# Minibinder mutations against a bacterial DUF1330 domain-containing protein

The target was a bacterial DUF1330 domain-containing protein, possibly a single domain of it.

Target sequence: MSGYICVNGTILDQDKMAEYAGKAGKVIADHGGAIVNRSPAEVLVGQSPHKMLVVIEFPDKQAARGFFDSAEYQALVPIREQALDAIFVLGGD

Starting binder: SYSEKDLKEVIKIMEEFIKEAKKPGISPKEKMKLYNEYSFKLFKYPLELANEAIKFLRKVKNEN

In silico complex, binder last:
């Protein structure tokens, strides 16, 4: 089974994004997650202004949700909001 | 596109990851943590360059 967090987003501030990504990466790893794709995004149906897609894979959906809900990750939300405008979608099993 | 300076910085990040990931006795969990940390360092660089570097880091992470 695998859990996924899919991020379709736009970087708002490159320096803030670097700080956020470095800290978030450690928390992702602590929950067993890893980036499996980072690529340009194309909207096939629907609407999104965002041109970046990041896919993060976790051991299962519960691990992915546990990462997102964790105190360690939630402490990063203020800098995430300065760094990144994005839709986060949780998927998997 | 990306500059020569960006390319040199990304190559340095990749080389540092290889050195750390290939240390004797490194556990799979430690290697995964390194992979994520180094993958996230690449977010400051242009997407084209960062994506190729992430593919390389993933290959090294998966080596026995």
């Amino acid at each position: 089974m695998s859990g996924y967090i899919c991020v379709n987003g736009t970087i708002l501030d490159q320096d803030k994004m670097a700080e956020y990504a470095g800290k978030a990466g450690k928390v992702i790893a602590d929950h067993g997650g890893a980036i499996v794709n980072r690529s340009p995004a194309e909207v096939l149906v629907g609407q999104s202004p965002h041109k970046m897609l990041v896919v993060i894979e976790f051991p299962d959906k519960q691990a992915a949700r546990g990462f997102f809900d964790s105190a360690e990750y939630q402490a990063l939300v203020p800098i995430r909001e300065q760094a990144l405008d994005a839709i986060f979608v949780l998927g998997g099993d | 596109s990306y500059s020569e300076k960006d390319l040199k910085e990304v190559i340095k990040i990749m080389e540092e990851f290889i050195k750390e990931a290939k240390k004797p006795g490194i556990s799979p969990k430690e290697k995964m943590k390194l992979y994520n940390e180094y993958s996230f360092k690449l977010f400051k660089y242009p997407l084209e360059l960062a994506n190729e570097a992430i593919k390389f880091l993933r290959k090294v992470k998966n080596e026995n």

All structures and binding outcomes here were predicted by computer rather than measured.

## Round 1: L42K/L47F/N51H

L42K/L47F/N51H was predicted to disfavor binding to the target. It put a positive charge in binder helix 2 and two rings in helix 3. Neither the starting binder nor this variant could be placed reliably on the target, so contacts offered no explanation. The start remained the running best.

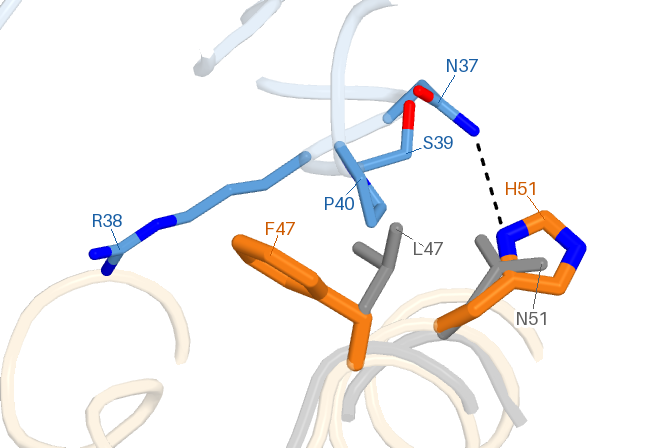
L47F/N51H near target N37, R38, S39 and P40, with the old binder laid onto the new pose, old side chains gray, new ones orange and target residues blue. Only one of the repeated predictions is pictured each time, with dashes for its possible hydrogen bonds; only those that persist from model to model count as bonds in the text.

## Round 2: F43A/L47E/N51D

After F43A/L47E/N51D, the predicted affinity was lower than the running best's. The mutations removed an aromatic ring from binder helix 2 and added two acids to helix 3. The binding geometry stayed uncertain, and the variant was dropped.

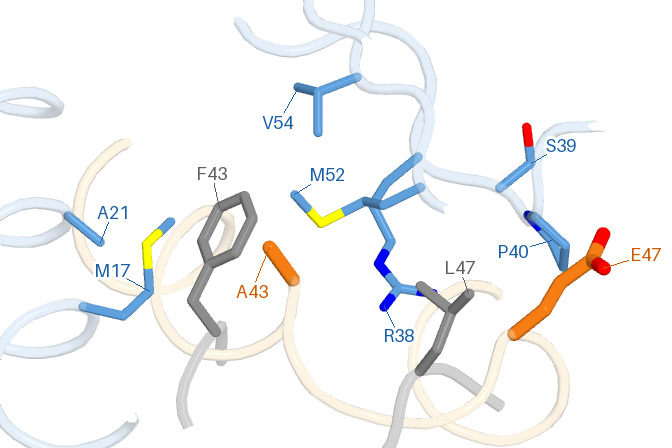
F43A/L47E with target M17, A21, R38, P40, M52 and V54.

## Round 3: L47E/N51D

Following L47E/N51D, the modelled complex was about equally stable. It still lacked a dependable pose, and the pair was not kept. Comparison with round 2 suggested that F43A had caused the loss there.

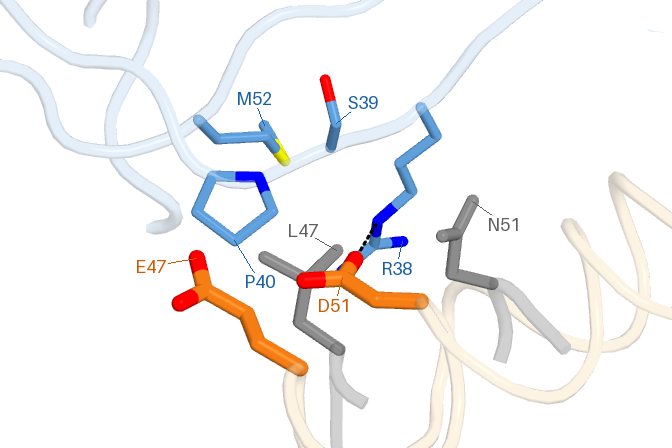
L47E/N51D beside target R38, S39, P40 and M52.

## Round 4: F56I

F56I had a roughly neutral influence on predicted binding. Exchanging a ring for a branched hydrophobic side chain in binder helix 3 left the placement unresolved, and the running best stood.

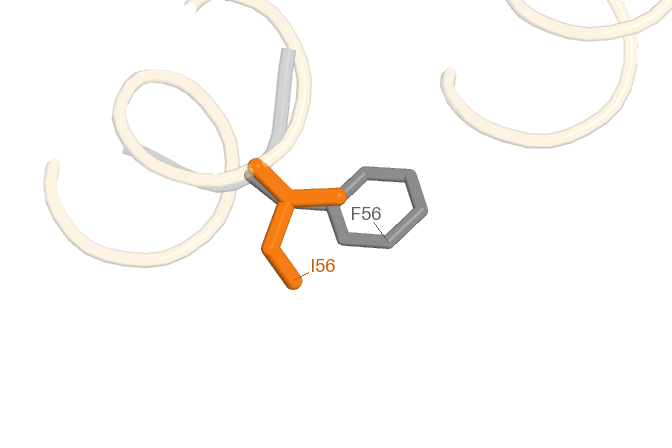
F56I, with no target residue near enough to draw.

## Round 5: S39T/F43G/L47I

After S39T/F43G/L47I, the computed affinity was lower. Two conservative mutations accompanied a glycine in binder helix 2. Glycine may have loosened that helix, but there were no trustworthy contacts to interpret. The set was discarded.

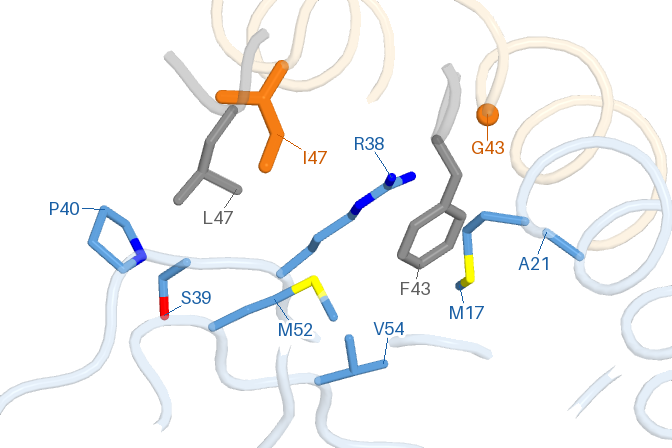
F43G/L47I with target M17, A21, R38, P40, M52 and V54.

## Round 6: F43A/K44F

Following F43A/K44F, the complex was predicted to be far more stable, and this became the running best. The binder now had a well-defined pose, with helix 2 against the target. Binder A43 made a backbone hydrogen bond to target R38. Binder F44 made one to target Q14 and rested against M17 and A21 on a target helix and M52 and V54 on a strand.

That nonpolar patch plausibly suited phenylalanine better than charged lysine. F43A had looked harmful earlier, so moving the ring one position along may have been what mattered, although K44F was never tested alone.

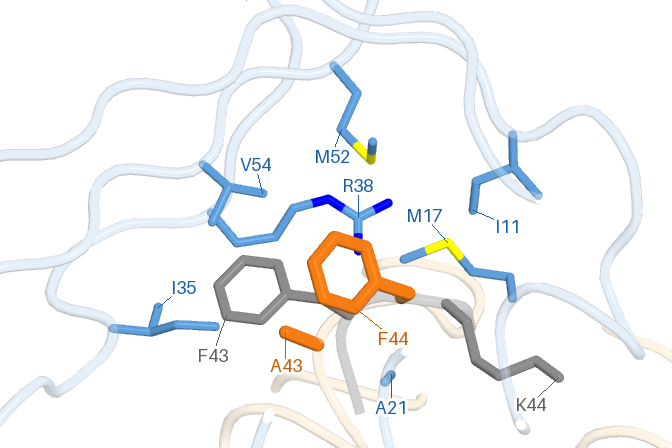
F43A/K44F among target I11, M17, A21, I35, R38, M52 and V54, with the old binder laid onto the new pose.

## Round 7: K5N/A43D/Y45S

K5N/A43D/Y45S strongly disfavored predicted binding and was rejected. In the running best, K5 in helix 1 formed a salt bridge with target D15, while binder A43 and loop residue Y45 made backbone hydrogen bonds to target R38. The variant had no reliable placement at all. Losing the charge pair or putting an acid at the interface could have contributed, but the three effects could not be separated.

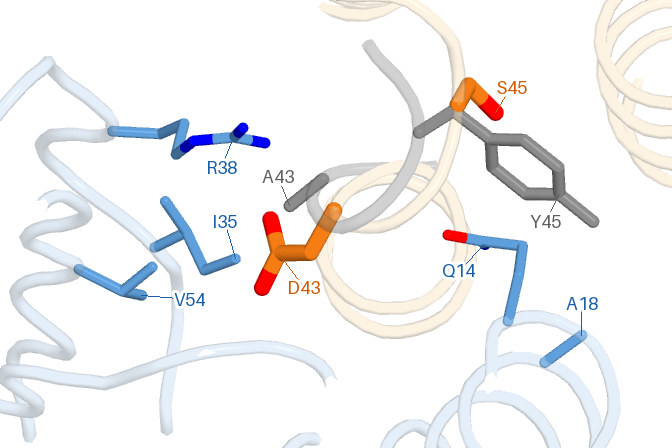
A43D/Y45S laid onto the earlier design's pose, near target Q14, A18, I35, R38 and V54.

## Round 8: K41H

After K41H, the predicted affinity was higher, and the mutation was carried forward. The lysine in binder helix 2 had only leaned on target G22. Histidine kept that contact, added packing against target A21 and hydrogen-bonded to the backbone of target A18. Such small residues leave a helix's backbone accessible, which probably suited a compact polar ring.

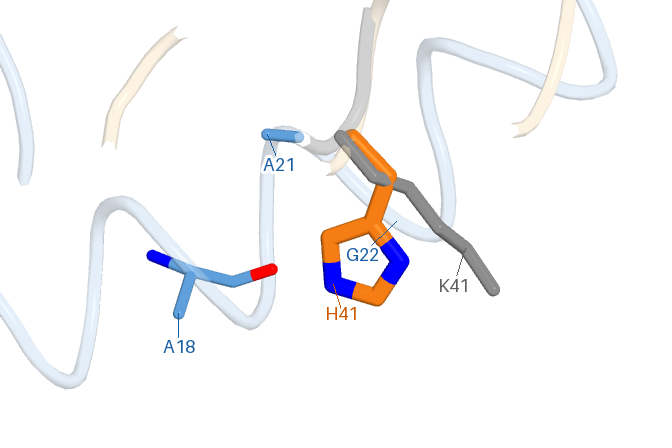
K41H beside target A18, A21 and G22.

## Round 9: K5H/F40V

Following K5H/F40V, the modelled complex was less stable, so the running best stood. The salt bridge from binder K5 to target D15 gave way to a glancing contact from the mostly uncharged histidine. Binder F40, in helix 2, had spanned target helix residues A21, A24, G25 and I28 and strand residues I35 and I56. The shorter valine reached only G25, I28 and I35. Either loss could have explained the result.

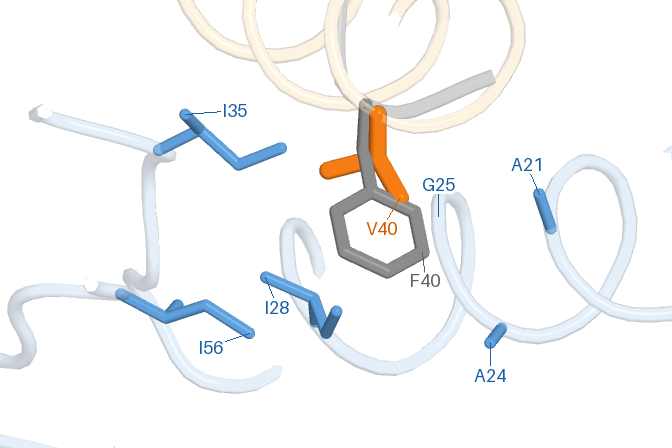
F40V with target A21, A24, G25, I28, I35 and I56.

## Round 10: M32K/L47E/N51D

M32K/L47E/N51D was predicted to favor binding and joined the running best. The contacts did not explain why. Binder positions 32 and 51 had no persistent target contact before or after, L47E gave up packing against target R38 and P40, and binder Y45 lost its backbone hydrogen bond to R38.

The new acids may have complemented that arginine from a distance, but M32K could equally have been responsible. The acids' neutral result in round 3 came before the binder had a defined pose, so it did not settle the question.

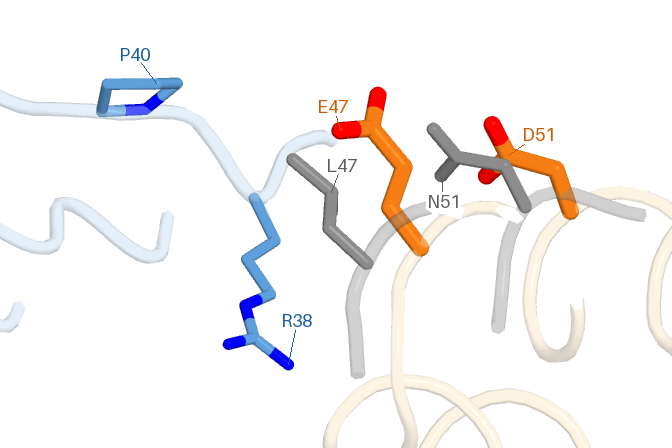
L47E/N51D near target R38 and P40.

## Round 11: M14A/I26V/H41R

After M14A/I26V/H41R, the computed affinity was lower, and the set was dropped. Binder R41 still lay against target G22 but lacked histidine's contacts with target A18 and A21, although binder Y45 regained its bond to target R38. Binder positions 14 in helix 1 and 26 in a loop made no lasting target contact, but trimming them might have affected the fold.

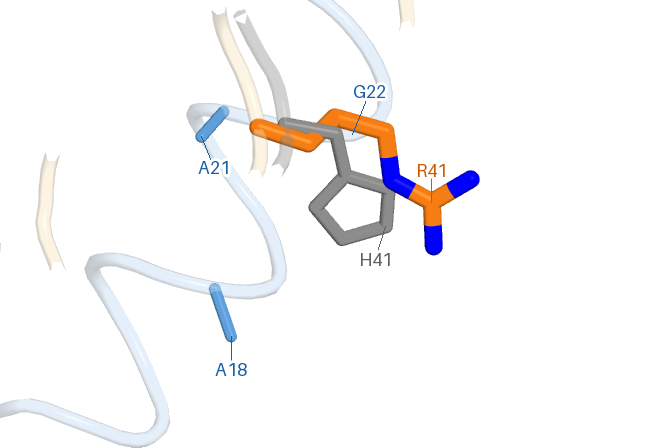
H41R beside target A18, A21 and G22.

## Round 12: A43G

Following A43G, the complex was predicted to be less stable, so alanine stayed. The backbone hydrogen bond to target R38 survived, but farther along helix 2, binder N36 lost its bond to the backbone of target G33. Alanine favors helices much more than glycine does, so its role may have been to steady the binding helix.

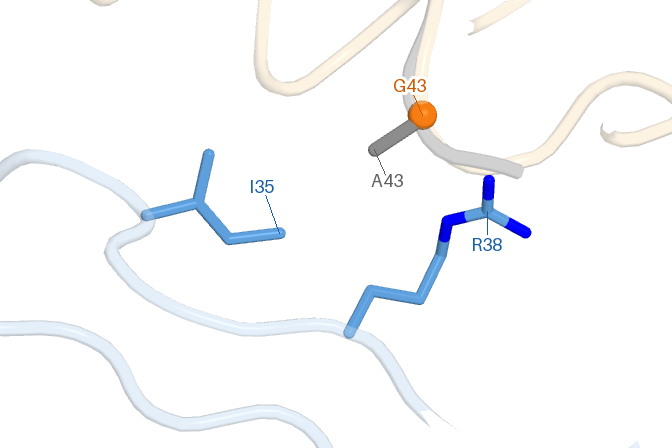
A43G near target I35 and R38.

## Round 13: K33M

K33M, within the binder's binding helix, disfavored predicted binding and was not kept. Lysine had packed against target A29 and D30 and formed a salt bridge with D30. Methionine, similarly long but uncharged, only grazed both, suggesting that the charge held this contact together.

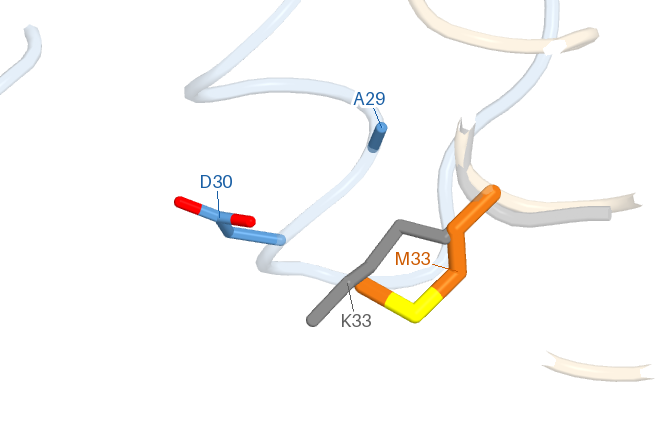
K33M beside target A29 and D30.

## Round 14: K33Y/Y45M

After K33Y/Y45M, the predicted affinity was much lower, and the pair was rejected. Binder Y33 kept the packing against target A29 and D30 but replaced the salt bridge with a hydrogen bond. Binder M45 made a backbone hydrogen bond to target R38, where Y45 had only brushed target A18 and R38.

Elsewhere, binder N36, E47 and A50 gained packing against target A29, P40 and R38, respectively, and binder E9 no longer sat close to the like-charged target D15. However, binder F44 lost contact with target A21. That loss and the missing salt bridge may have outweighed the gains, though the contacts did not clearly explain so large a drop.

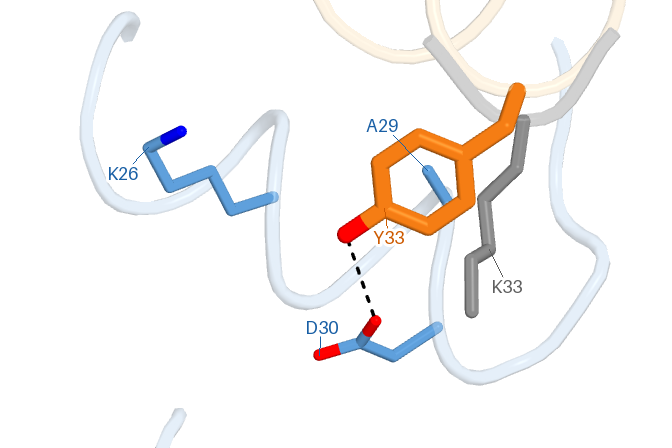
K33Y with target K26, A29 and D30.

## Round 15: H41K

Following H41K, the modelled complex was far less stable, and histidine was retained. Reversing round 8 removed the hydrogen bond to target A18 and the packing against A21, leaving only G22. Binder F40 also lost target I56, while binder F44 gained target I11. Histidine may therefore have helped to seat the neighboring rings as well as making its own contacts.

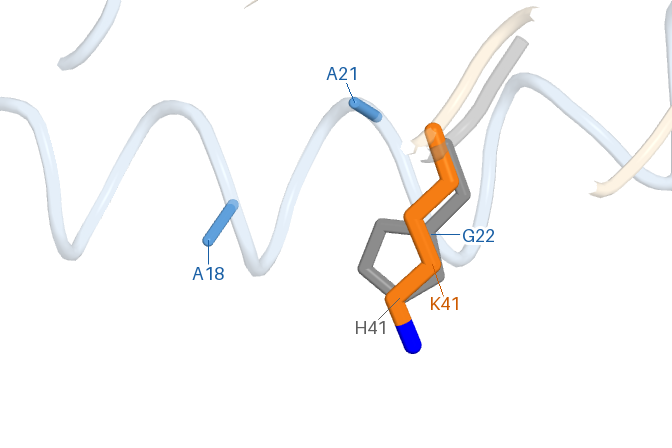
H41K beside target A18, A21 and G22.

## Round 16: N62D

N62D had an essentially neutral influence on computed binding and was not adopted. Neither side chain, near the end of binder helix 3, engaged the target consistently, which probably made the added charge unimportant.

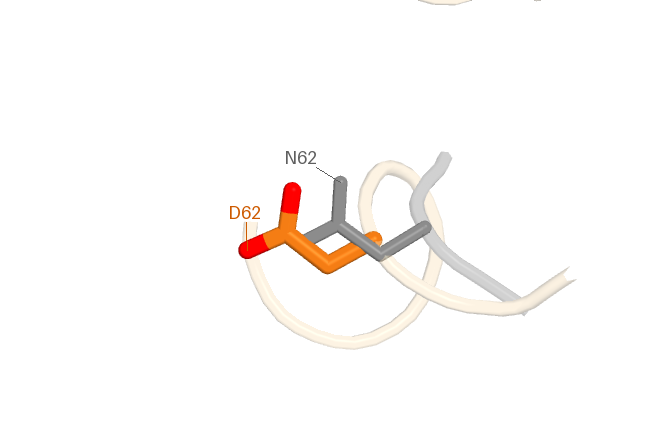
N62D, with no target residue within drawing range.

## Round 17: F40M/F44Q

After F40M/F44Q, the expected affinity was far lower, and the running best stood. The two binder rings had covered adjoining nonpolar patches that shared target A21. With flexible methionine and polar glutamine in their place, no dependable pose remained. This suggested that the pair anchored the interface, without showing which mattered more.

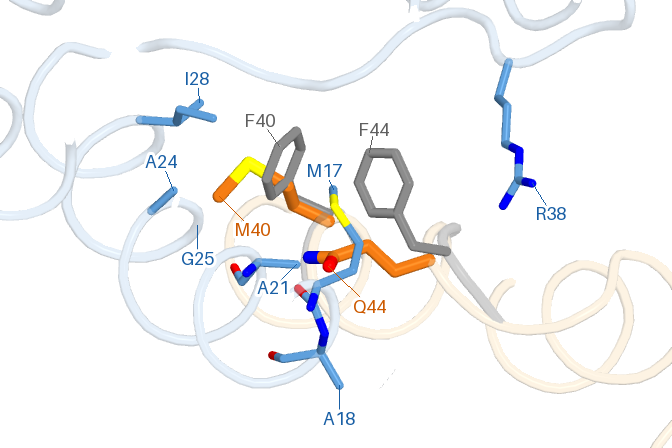
F40M/F44Q laid onto the earlier design's pose, near target M17, A18, A21, A24, G25, I28 and R38.

## Round 18: H41G/A43M/F56L

Following H41G/A43M/F56L, the complex was predicted to be much less stable, and the variant was discarded. Binder G41 lacked the hydrogen bond to target A18 and scarcely reached A21 and G22, and binder F40 again lost target I56. Binder M43 kept the backbone bond to target R38 and added packing against I35 and R38, while binder position 56 still had no regular target contact. Round 15 made the missing histidine a likely cause, but it was not isolated here.

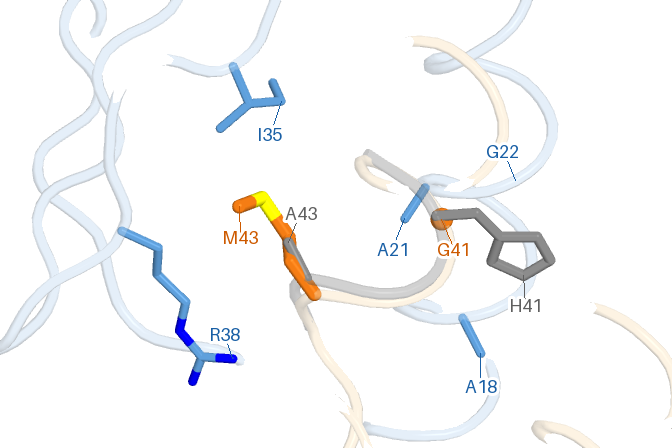
H41G/A43M with target A18, A21, G22, I35 and R38.

## Final design: M32K/K41H/F43A/K44F/L47E/N51D

The overall best came from round 10 and included the mutations of rounds 6 and 8. It had a confidently modelled interface and was predicted to bind far better than the start.

Final binder: SYSEKDLKEVIKIMEEFIKEAKKPGISPKEKKKLYNEYSFHLAFYPEELADEAIKFLRKVKNEN

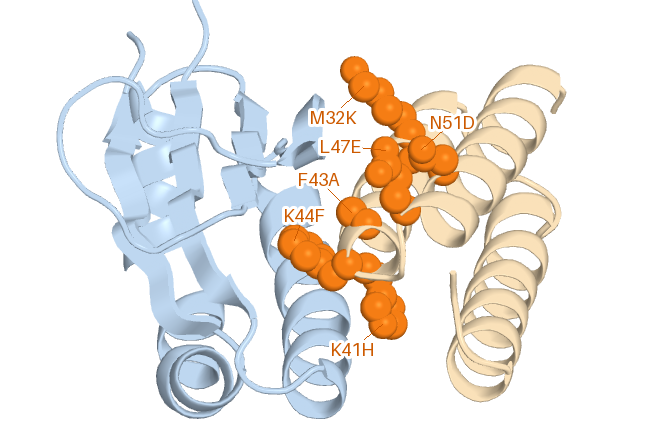
The whole final complex, with the target pale blue, the binder pale orange and side chains that differ from the start as orange spheres.

## What the predictions favored

The predictions favored a binder helix presenting two large hydrophobic rings, F40 and F44, to the nonpolar surface where the target's helix met its strands. Between them, they preferred histidine at binder position 41, bonded to the backbone of target A18, and a small, helix-forming alanine at 43, beside target R38. Around this core, binder K33 supplied a positive charge for target D30, and binder N36 bonded to the backbone of target G33. Binder K5 paired with target D15, though it was never mutated alone.

Changes to avoid, on these predictions, were lysine at binder position 41, glycine at 43 and loss of the charge at 33. Combined mutations also argued against arginine or glycine at 41 and against replacing the rings at 40 and 44 with smaller or polar side chains. Extra contacts elsewhere did not make up for disturbing these positions.